The surface in question, on an acetyltransferase from Gammaproteobacteria, runs along the N-terminal strand and the loop after it, then spreads over nearby helices and the C-terminal tail. It is rich in charged side chains, with hydrophobic ones scattered among them.

The target sequence: MVRAVEIKEALVTYQAIHHPMEKMFTVVLDQGHEAKVTYSQQGMVLHLDYSEVPEALRGKGYGGTMMEAVLHAIEQEGFKVVPECSYIKHYMDTHKDWAHLRAS

The starting design, an 88-residue minibinder: QLRITIYLNKFLDGTFSARMLVEEEKPRFFLMNYRDGRIVRIRVSRDVNGEIIMIPVDKEFYEKLSEEEKEFIELLKEAFLDFVRRNQ

Backbone model:
Amino acid sequence: MVRAVEIKEALVTYQAIHHPMEKMFTVVLDQGHEAKVTYSQQGMVLHLDYSEVPEALRGKGYGGTMMEAVLHAIEQEGFKVVPECSYIKHYMDTHKDWAHLRAS
Amino acid sequence: QLRITIYLNKFLDGTFSARMLVEEEKPRFFLMNYRDGRIVRIRVSRDVNGEIIMIPVDKEFYEKLSEEEKEFIELLKEAFLDFVRRNQ
């Protein structure tokens, strides 16, 4: 059997902070800017309904930075995801290594 | 043809994650987390009722893994622990 093995290494320098009272995650980015993802919750399932990268940082890859940090935090806290935001749905559809977090 | 992609990440909180995607006709996923000097979580994807779900690998389930699943877990574990060692 022929295999192709690719290894992708990353030192993720950003961290999502979970704000349960506000039902959101924030990620401090560069230049004092902050990304956020909001949700509604049903048990252990988070319905991710909105995401935002500050306009000053758009088009520079920070959407992926936001998603990696937030999905990592969600996984660490034991939640599942329903991606209701179109950006998040597309991100998870094209990054199948996060498929295990989907509730449906 | 079998394609394997291994993603190795270090996070600011001092934890590490590893994800392995194995692609043939259906994707298979293997996941590991490292914290406090040890691997604290291992997960294996399986088809259940037509859906891919993650099944934790612990003492109860480890003995029920296929030999192929064990081989993939050992491949991921070797790459992961090498990465952790290099980045502590």
């Amino acid at each position: 059997m022929v295999r192709a093995v690719e290894i992708k290494e990353a030192l993720v320098t950003y961290q999502a902070i979970h704000h349960p009272m506000e039902k959101m995650f924030t990620v401090v980015l560069d230049q004092g800017h902050e990304a956020k993802v909001t949700y509604s919750q049903q048990g252990m399932v988070l319905h991710l309904d909105y995401s935002e990268v500050p306009e000053a940082l758009r088009g520079k890859g920070y959407g992926g930075t936001m998603m990696e940090a937030v999905l990592h935090a969600i996984e660490q806290e034991g939640f599942k995801v329903v991606p209701e935001c179109s950006y998040i749905k597309h991100y998870m559809d094209t990054h199948k290594d996060w498929a295990h977090l989907r509730a449906s | 043809q079998l394609r394997i992609t291994i993603y190795l990440n270090k996070f600011l909180d001092g934890t590490f994650s590893a994800r392995m995607l194995v692609e043939e006709e259906k994707p298979r996923f293997f996941l590991m987390n490292y914290r406090d000097g040890r691997i604290v979580r291992i997960r294996v994807s399986r088809d259940v009722n037509g859906e891919i779900i993650m099944i934790p690998v612990d003492k109860e389930f480890y003995e029920k893994l296929s030999e192929e699943e064990k081989e993939f877990i050992e491949l991921l574990k070797e790459a992961f622990l090498d990465f952790v060692r290099r980045n502590q």

All structures and outcomes here come from computation, and none from experiment. Each design makes one or two substitutions in the best design so far and is compared with it. Substitutions are always in the binder, and target residues are marked as such.

The first design makes Y7F in the binder's first strand. The starting design has no reliable placement on the target, so Y7 has no contacts to describe. Removing its hydroxyl is computed to be unfavorable, and the placement stays uncertain.

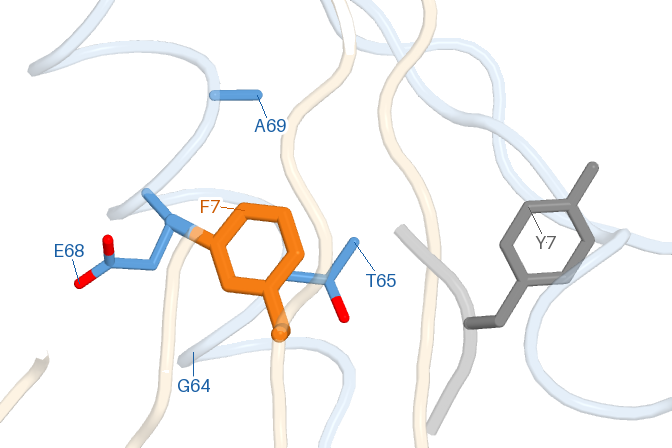
Y7F near target G64, T65, E68 and A69, with the old binder laid onto the new pose, the old side chain gray, the new one orange and target residues blue. Throughout, dashed lines are the polar contacts of just the one model drawn; the discussion ignores those that don't recur across predictions.

D13Y puts an aromatic ring in place of a loop aspartate, also without assignable contacts. This is computed to be unfavorable. With the binder still unsettled, the structure offers no explanation.

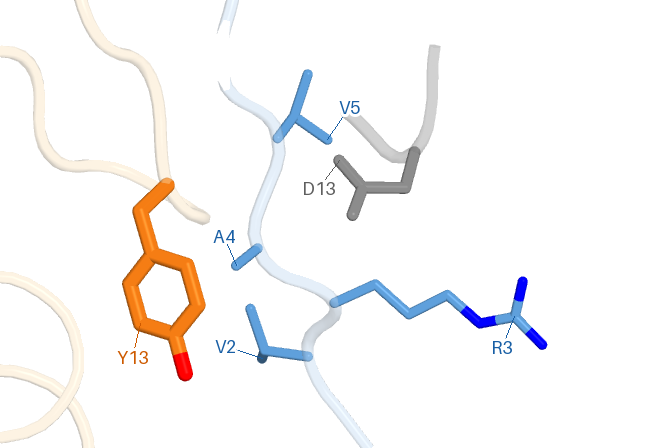
D13Y near target V2 to V5, with the old binder laid onto the new pose.

L21F+F29Y changes the second and third strands, where neither old residue has a defined partner. The pair is computed to be strongly favorable and is carried forward. The binder now settles into place: F21 rests against target K96 and D97, while Y29 lies against target D97 and H100 and hydrogen-bonds to the backbone of target K96. The added ring and hydroxyl plausibly anchor the sheet on this helix, though neither can be credited alone.

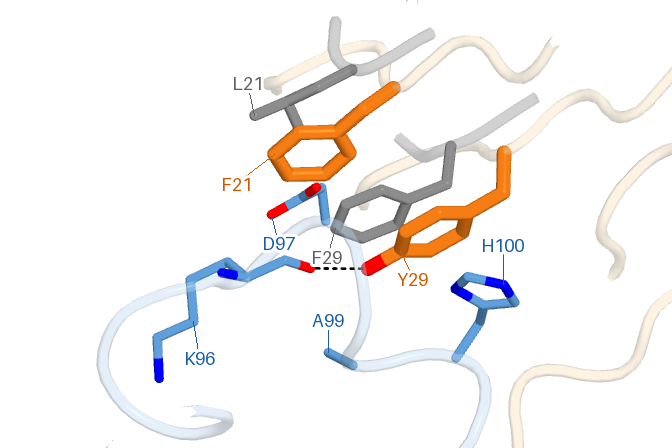
L21F+F29Y beside target K96, D97, A99 and H100.

Y29Q+N33Q replaces that tyrosine along with N33, which hydrogen-bonds to target Q76. The result is computed to be strongly unfavorable, and the binder no longer docks reliably. Losing the ring may matter, but so may lengthening the amide at 33.

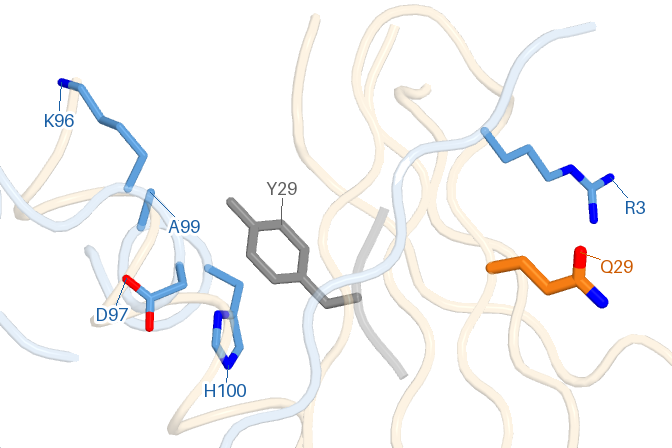
Y29Q laid onto the earlier pose, near target K96, D97 and H100.

In L8M+F83L, both old residues touch target E9. L8 also contacts target I7, and its backbone pairs with target K8 and A10. The combination is computed to be highly unfavorable, leaving no dependable pose. Both replacements are hydrophobic, which suggests that shape matters around this strand.

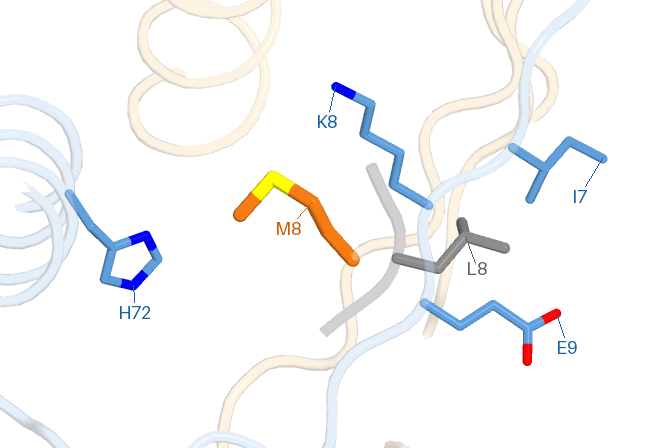
L8M laid onto the earlier pose, near target I7, K8, E9 and H72.

F21L+L31A removes the ring against target K96 and D97 and trims a leucine that leans on target E75. These substitutions are computed to be strongly unfavorable. Neither position keeps a lasting contact. Binder T15, R19 and R43 find new interactions, but others go, including the backbone pairing of binder L2 with target V2. The smaller side chains probably leave the sheet poorly supported.

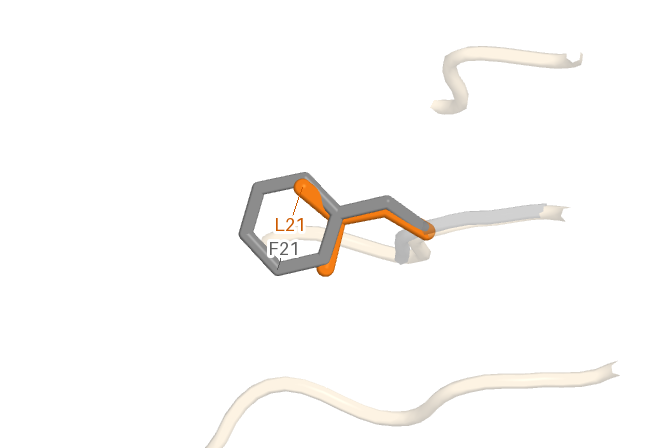
F21L, with the old binder laid onto the new pose and no target residue close enough to draw.

Next comes I6W+Y29N. I6 pairs with the backbone of target E6 and K8 and touches target I7, while Y29 holds the patch around target D97. The change is computed to be very unfavorable, and the placement becomes uncertain. Tryptophan could crowd the paired strands, or asparagine could fall short of the helix.

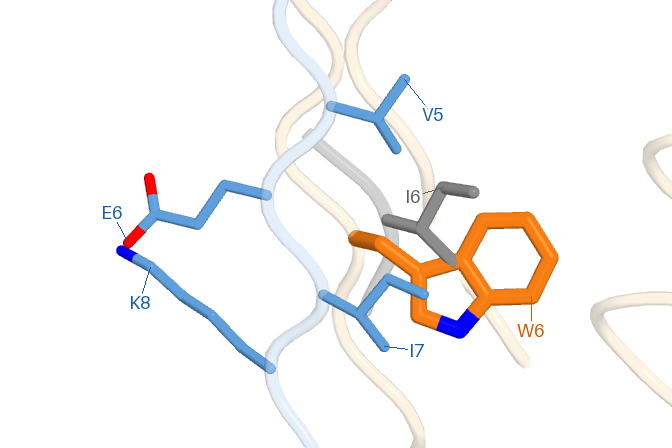
I6W laid onto the earlier pose, alongside target V5 to K8.

L8V shortens the leucine lying against target I7 and E9. On its own, this is computed to be strongly unfavorable. The binder adopts a different pose, with V8 pairing to the backbone of target A10 and V12 instead of K8 and A10. The side chain's fit apparently helps set how the strands line up.

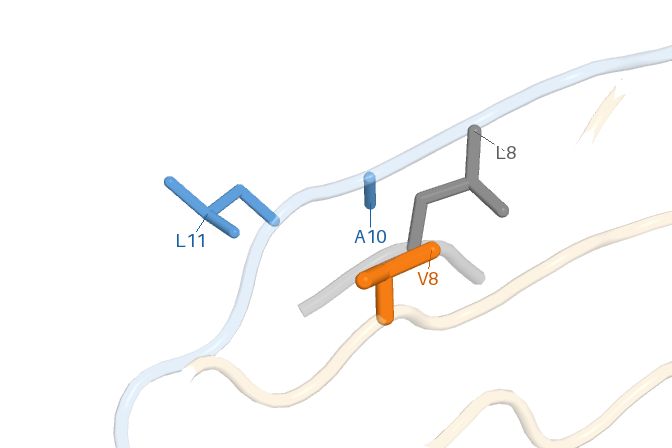
L8V near target A10 and L11, with the old binder laid onto the new pose.

Y29L+N33E revisits the tyrosine on target K96, D97 and H100 and the asparagine bonded to target Q76. The design is computed to be unfavorable. E33 keeps that hydrogen bond, but L29 touches only target H100, and contacts rearrange elsewhere. Leucine seems to supply only part of what tyrosine offers, although the new charge at 33 may contribute.

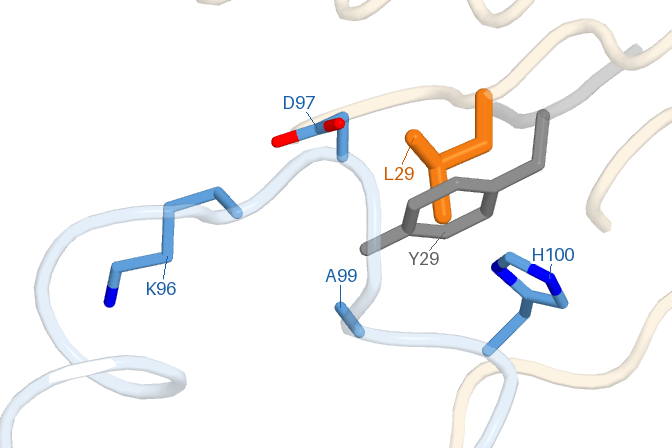
Y29L beside target K96, D97, A99 and H100.

N33Y alters only the asparagine bonded to target Q76, and is computed to be strongly unfavorable. Y33 bonds to target E75 instead, the pose shifts, and binder Y29 loses its hydrogen bond to target K96. The ring is probably too bulky for the original arrangement.

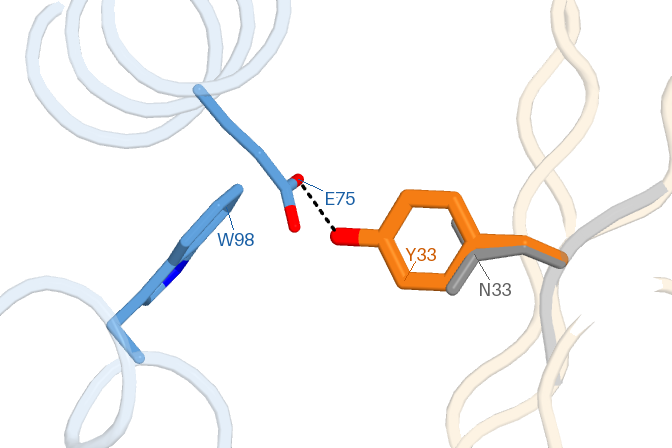
N33Y near target E75 and W98, with the old binder laid onto the new pose.

A79V enlarges an alanine in the binder's second helix that has no consistent contact with the target. The effect is computed to be very unfavorable. V79 just grazes target I7, binder I6 loses its packing on that residue, and binder Y7 and Y29 lose hydrogen bonds. Extra bulk here may disturb the neighboring fit.

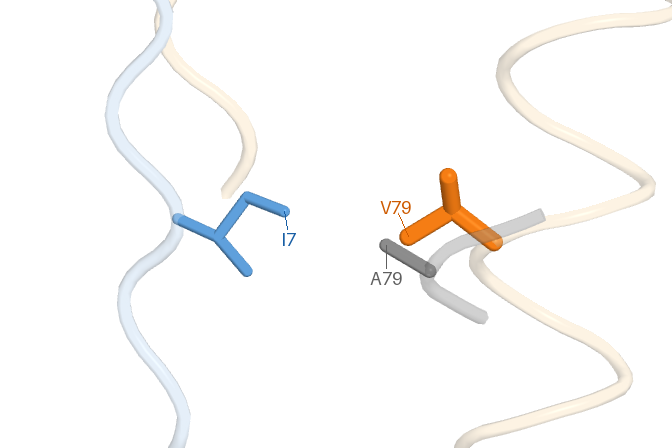
A79V beside target I7.

Y7W+E71V replaces a tyrosine that lies against target K8 and D97, hydrogen-bonding to the latter, and a glutamate salt-bridged to target R3. Together they are computed to be strongly unfavorable. W7 keeps the packing without the hydrogen bond, V71 loses touch with the target, and binder F21 comes off target D97. The lost polar interactions are a plausible cause, but the two effects cannot be separated.

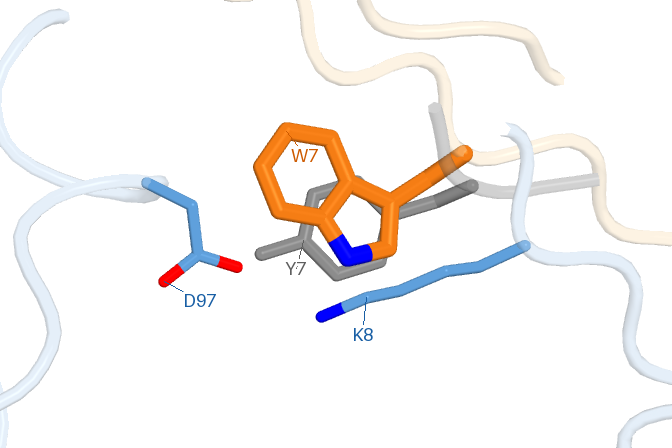
Y7W with target K8 and D97.

L31R puts a positive charge where leucine rests on target E75. It is computed to be highly unfavorable, even though R31 keeps the packing, forms a salt bridge with target E75 and hydrogen-bonds to target H100. Binder R19 and R41 lose hydrogen bonds to target D97 and Q76, respectively, so the new arginine may gain its contacts at their expense.

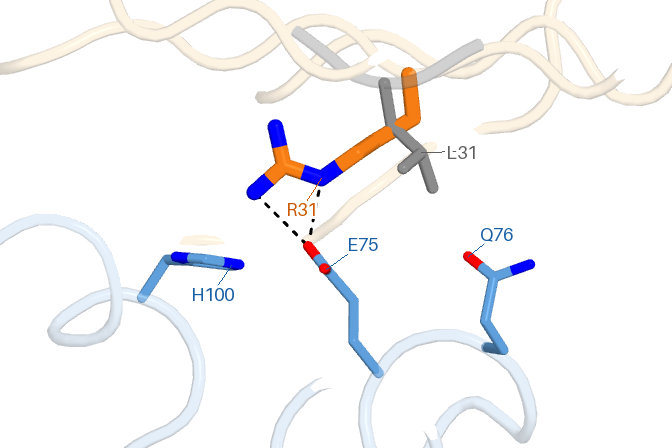
L31R among target E75, Q76 and H100.

L8R makes the same exchange at the leucine against target I7 and E9. This substitution is computed to be strongly unfavorable, and no reliable pose remains. Despite the nearby glutamate, a long charged chain seems a poor fit for this spot.

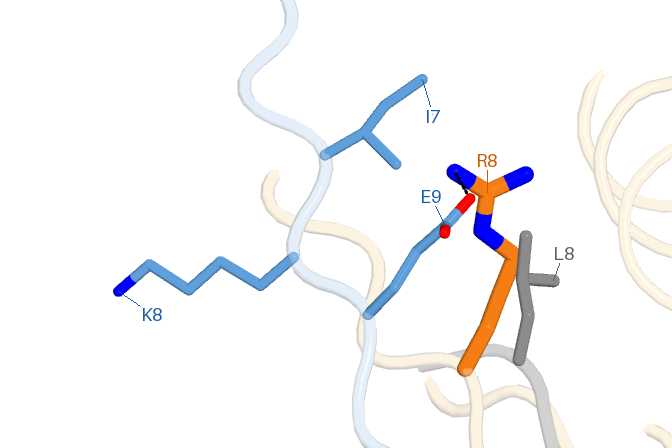
L8R beside target I7, K8 and E9.

I53V shortens a sixth-strand residue that makes no lasting contact with the target. It is computed to be favorable and joins L21F+F29Y in the best design so far. V53 also stays off the target. Elsewhere, binder Q1 gains packing on target A4 and binder R43 a salt bridge with target E75, while binder Y7 loses its hydrogen bond to target D97. The benefit is presumably indirect.

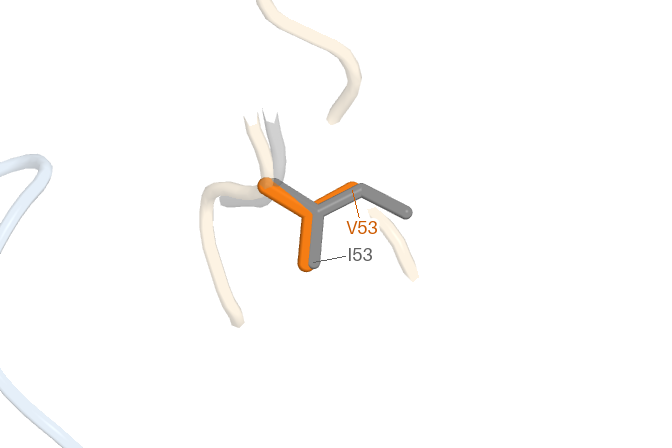
I53V, with no target residue close enough to draw.

I6N+Y29H changes the strand-pairing isoleucine beside target I7 and the tyrosine on target K96, D97 and H100. The pair is computed to be very unfavorable, and the binder loses its defined position. Asparagine is more polar and less suited to strands than isoleucine, and histidine lacks tyrosine's reach, so either could be responsible.

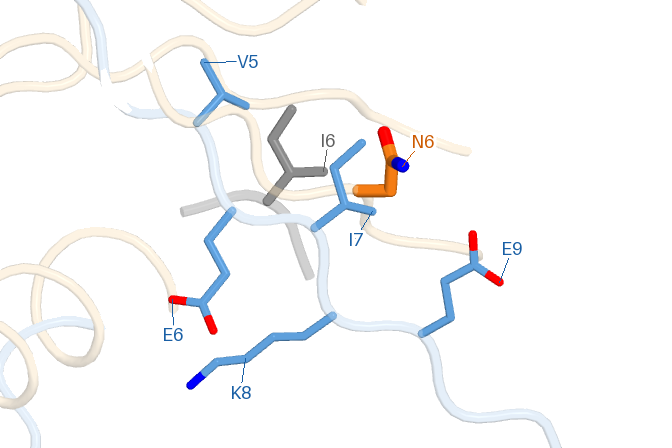
I6N laid onto the earlier pose, alongside target V5 to E9.

L8I+F11K alters the leucine on target I7 and E9 and a phenylalanine touching target Q15 and H72. The outcome is computed to be about neutral, and the pair is not kept. I8 preserves the backbone pairing with target K8 and A10 without leucine's packing, and K11 still touches target H72. Binder Y7 regains its hydrogen bond, while binder D82 approaches the like-charged target E9. Gains and losses may cancel while the strands stay aligned.

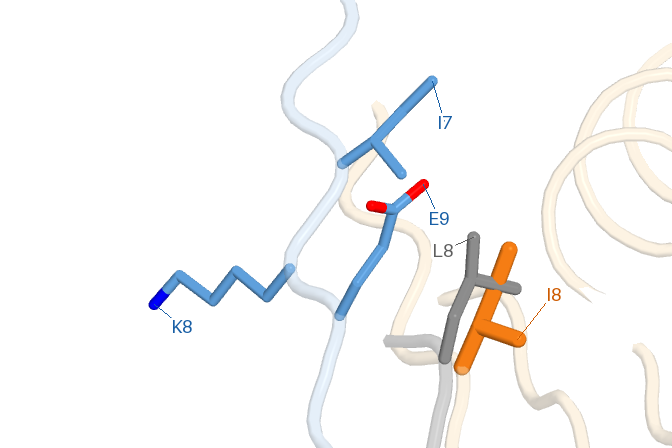
L8I beside target I7, K8 and E9.

E51V+F83A removes a glutamate that salt-bridges to target K80 and hydrogen-bonds to target S104, along with the ring on target E9. This design is computed to be strongly unfavorable. The binder sits differently, with V51 making no stable contact and A83 only brushing target E9. Either old residue, or both, may help fix the orientation.

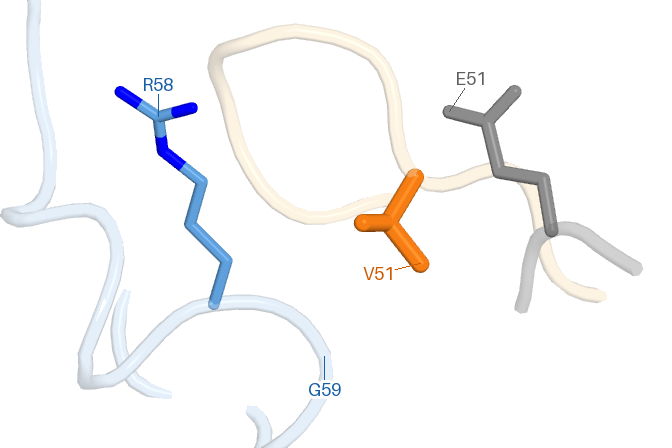
E51V near target R58 and G59, with the old binder laid onto the new pose.

The best design overall is L21F+F29Y+I53V, which is computed to be strongly favorable relative to the start and has a confidently predicted interface.

Its sequence: QLRITIYLNKFLDGTFSARMFVEEEKPRYFLMNYRDGRIVRIRVSRDVNGEIVMIPVDKEFYEKLSEEEKEFIELLKEAFLDFVRRNQ

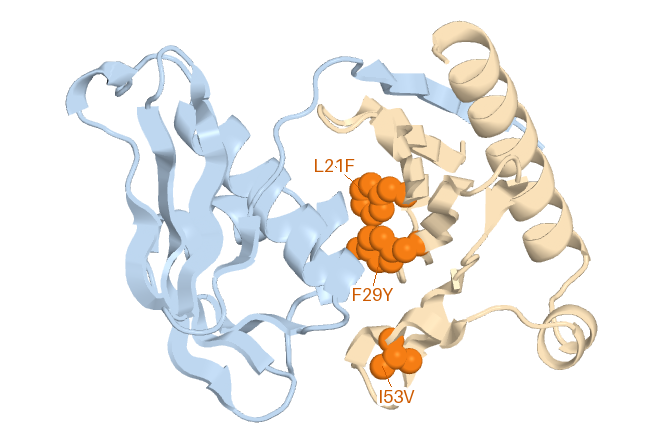
The whole final complex, with the target pale blue, the binder pale orange and the side chains of L21F+F29Y+I53V as orange spheres.

For this target, the predictions favor a binder strand that pairs with the backbone from target V2 to A10, here through binder L2, I4, I6, L8 and K10. Medium-sized hydrophobic side chains suit its middle: isoleucine at 6, replaced only in paired substitutions, and leucine at 8. Isoleucine at 8 is tolerated alongside F11K, whereas valine and arginine each fare badly.

On the target's helices, the predictions favor F21 and Y29 together over target K96, D97 and H100, leucine at 31 against target E75, and a small hydrogen-bonding residue at 33 facing target Q76. Complementary charges surround these contacts: binder R19, R43, E51, E71 and R86 meet target D97, E75, K80, R3 and E9, respectively, though none is tested alone. Binder F83 adds packing on target E9, and valine is preferred to isoleucine at 53 without touching the target.

The predictions argue against extra bulk at 33 or 79, against paired substitutions that give up F21, Y29 or F83, and against replacing a packed leucine with arginine simply because a target glutamate is near.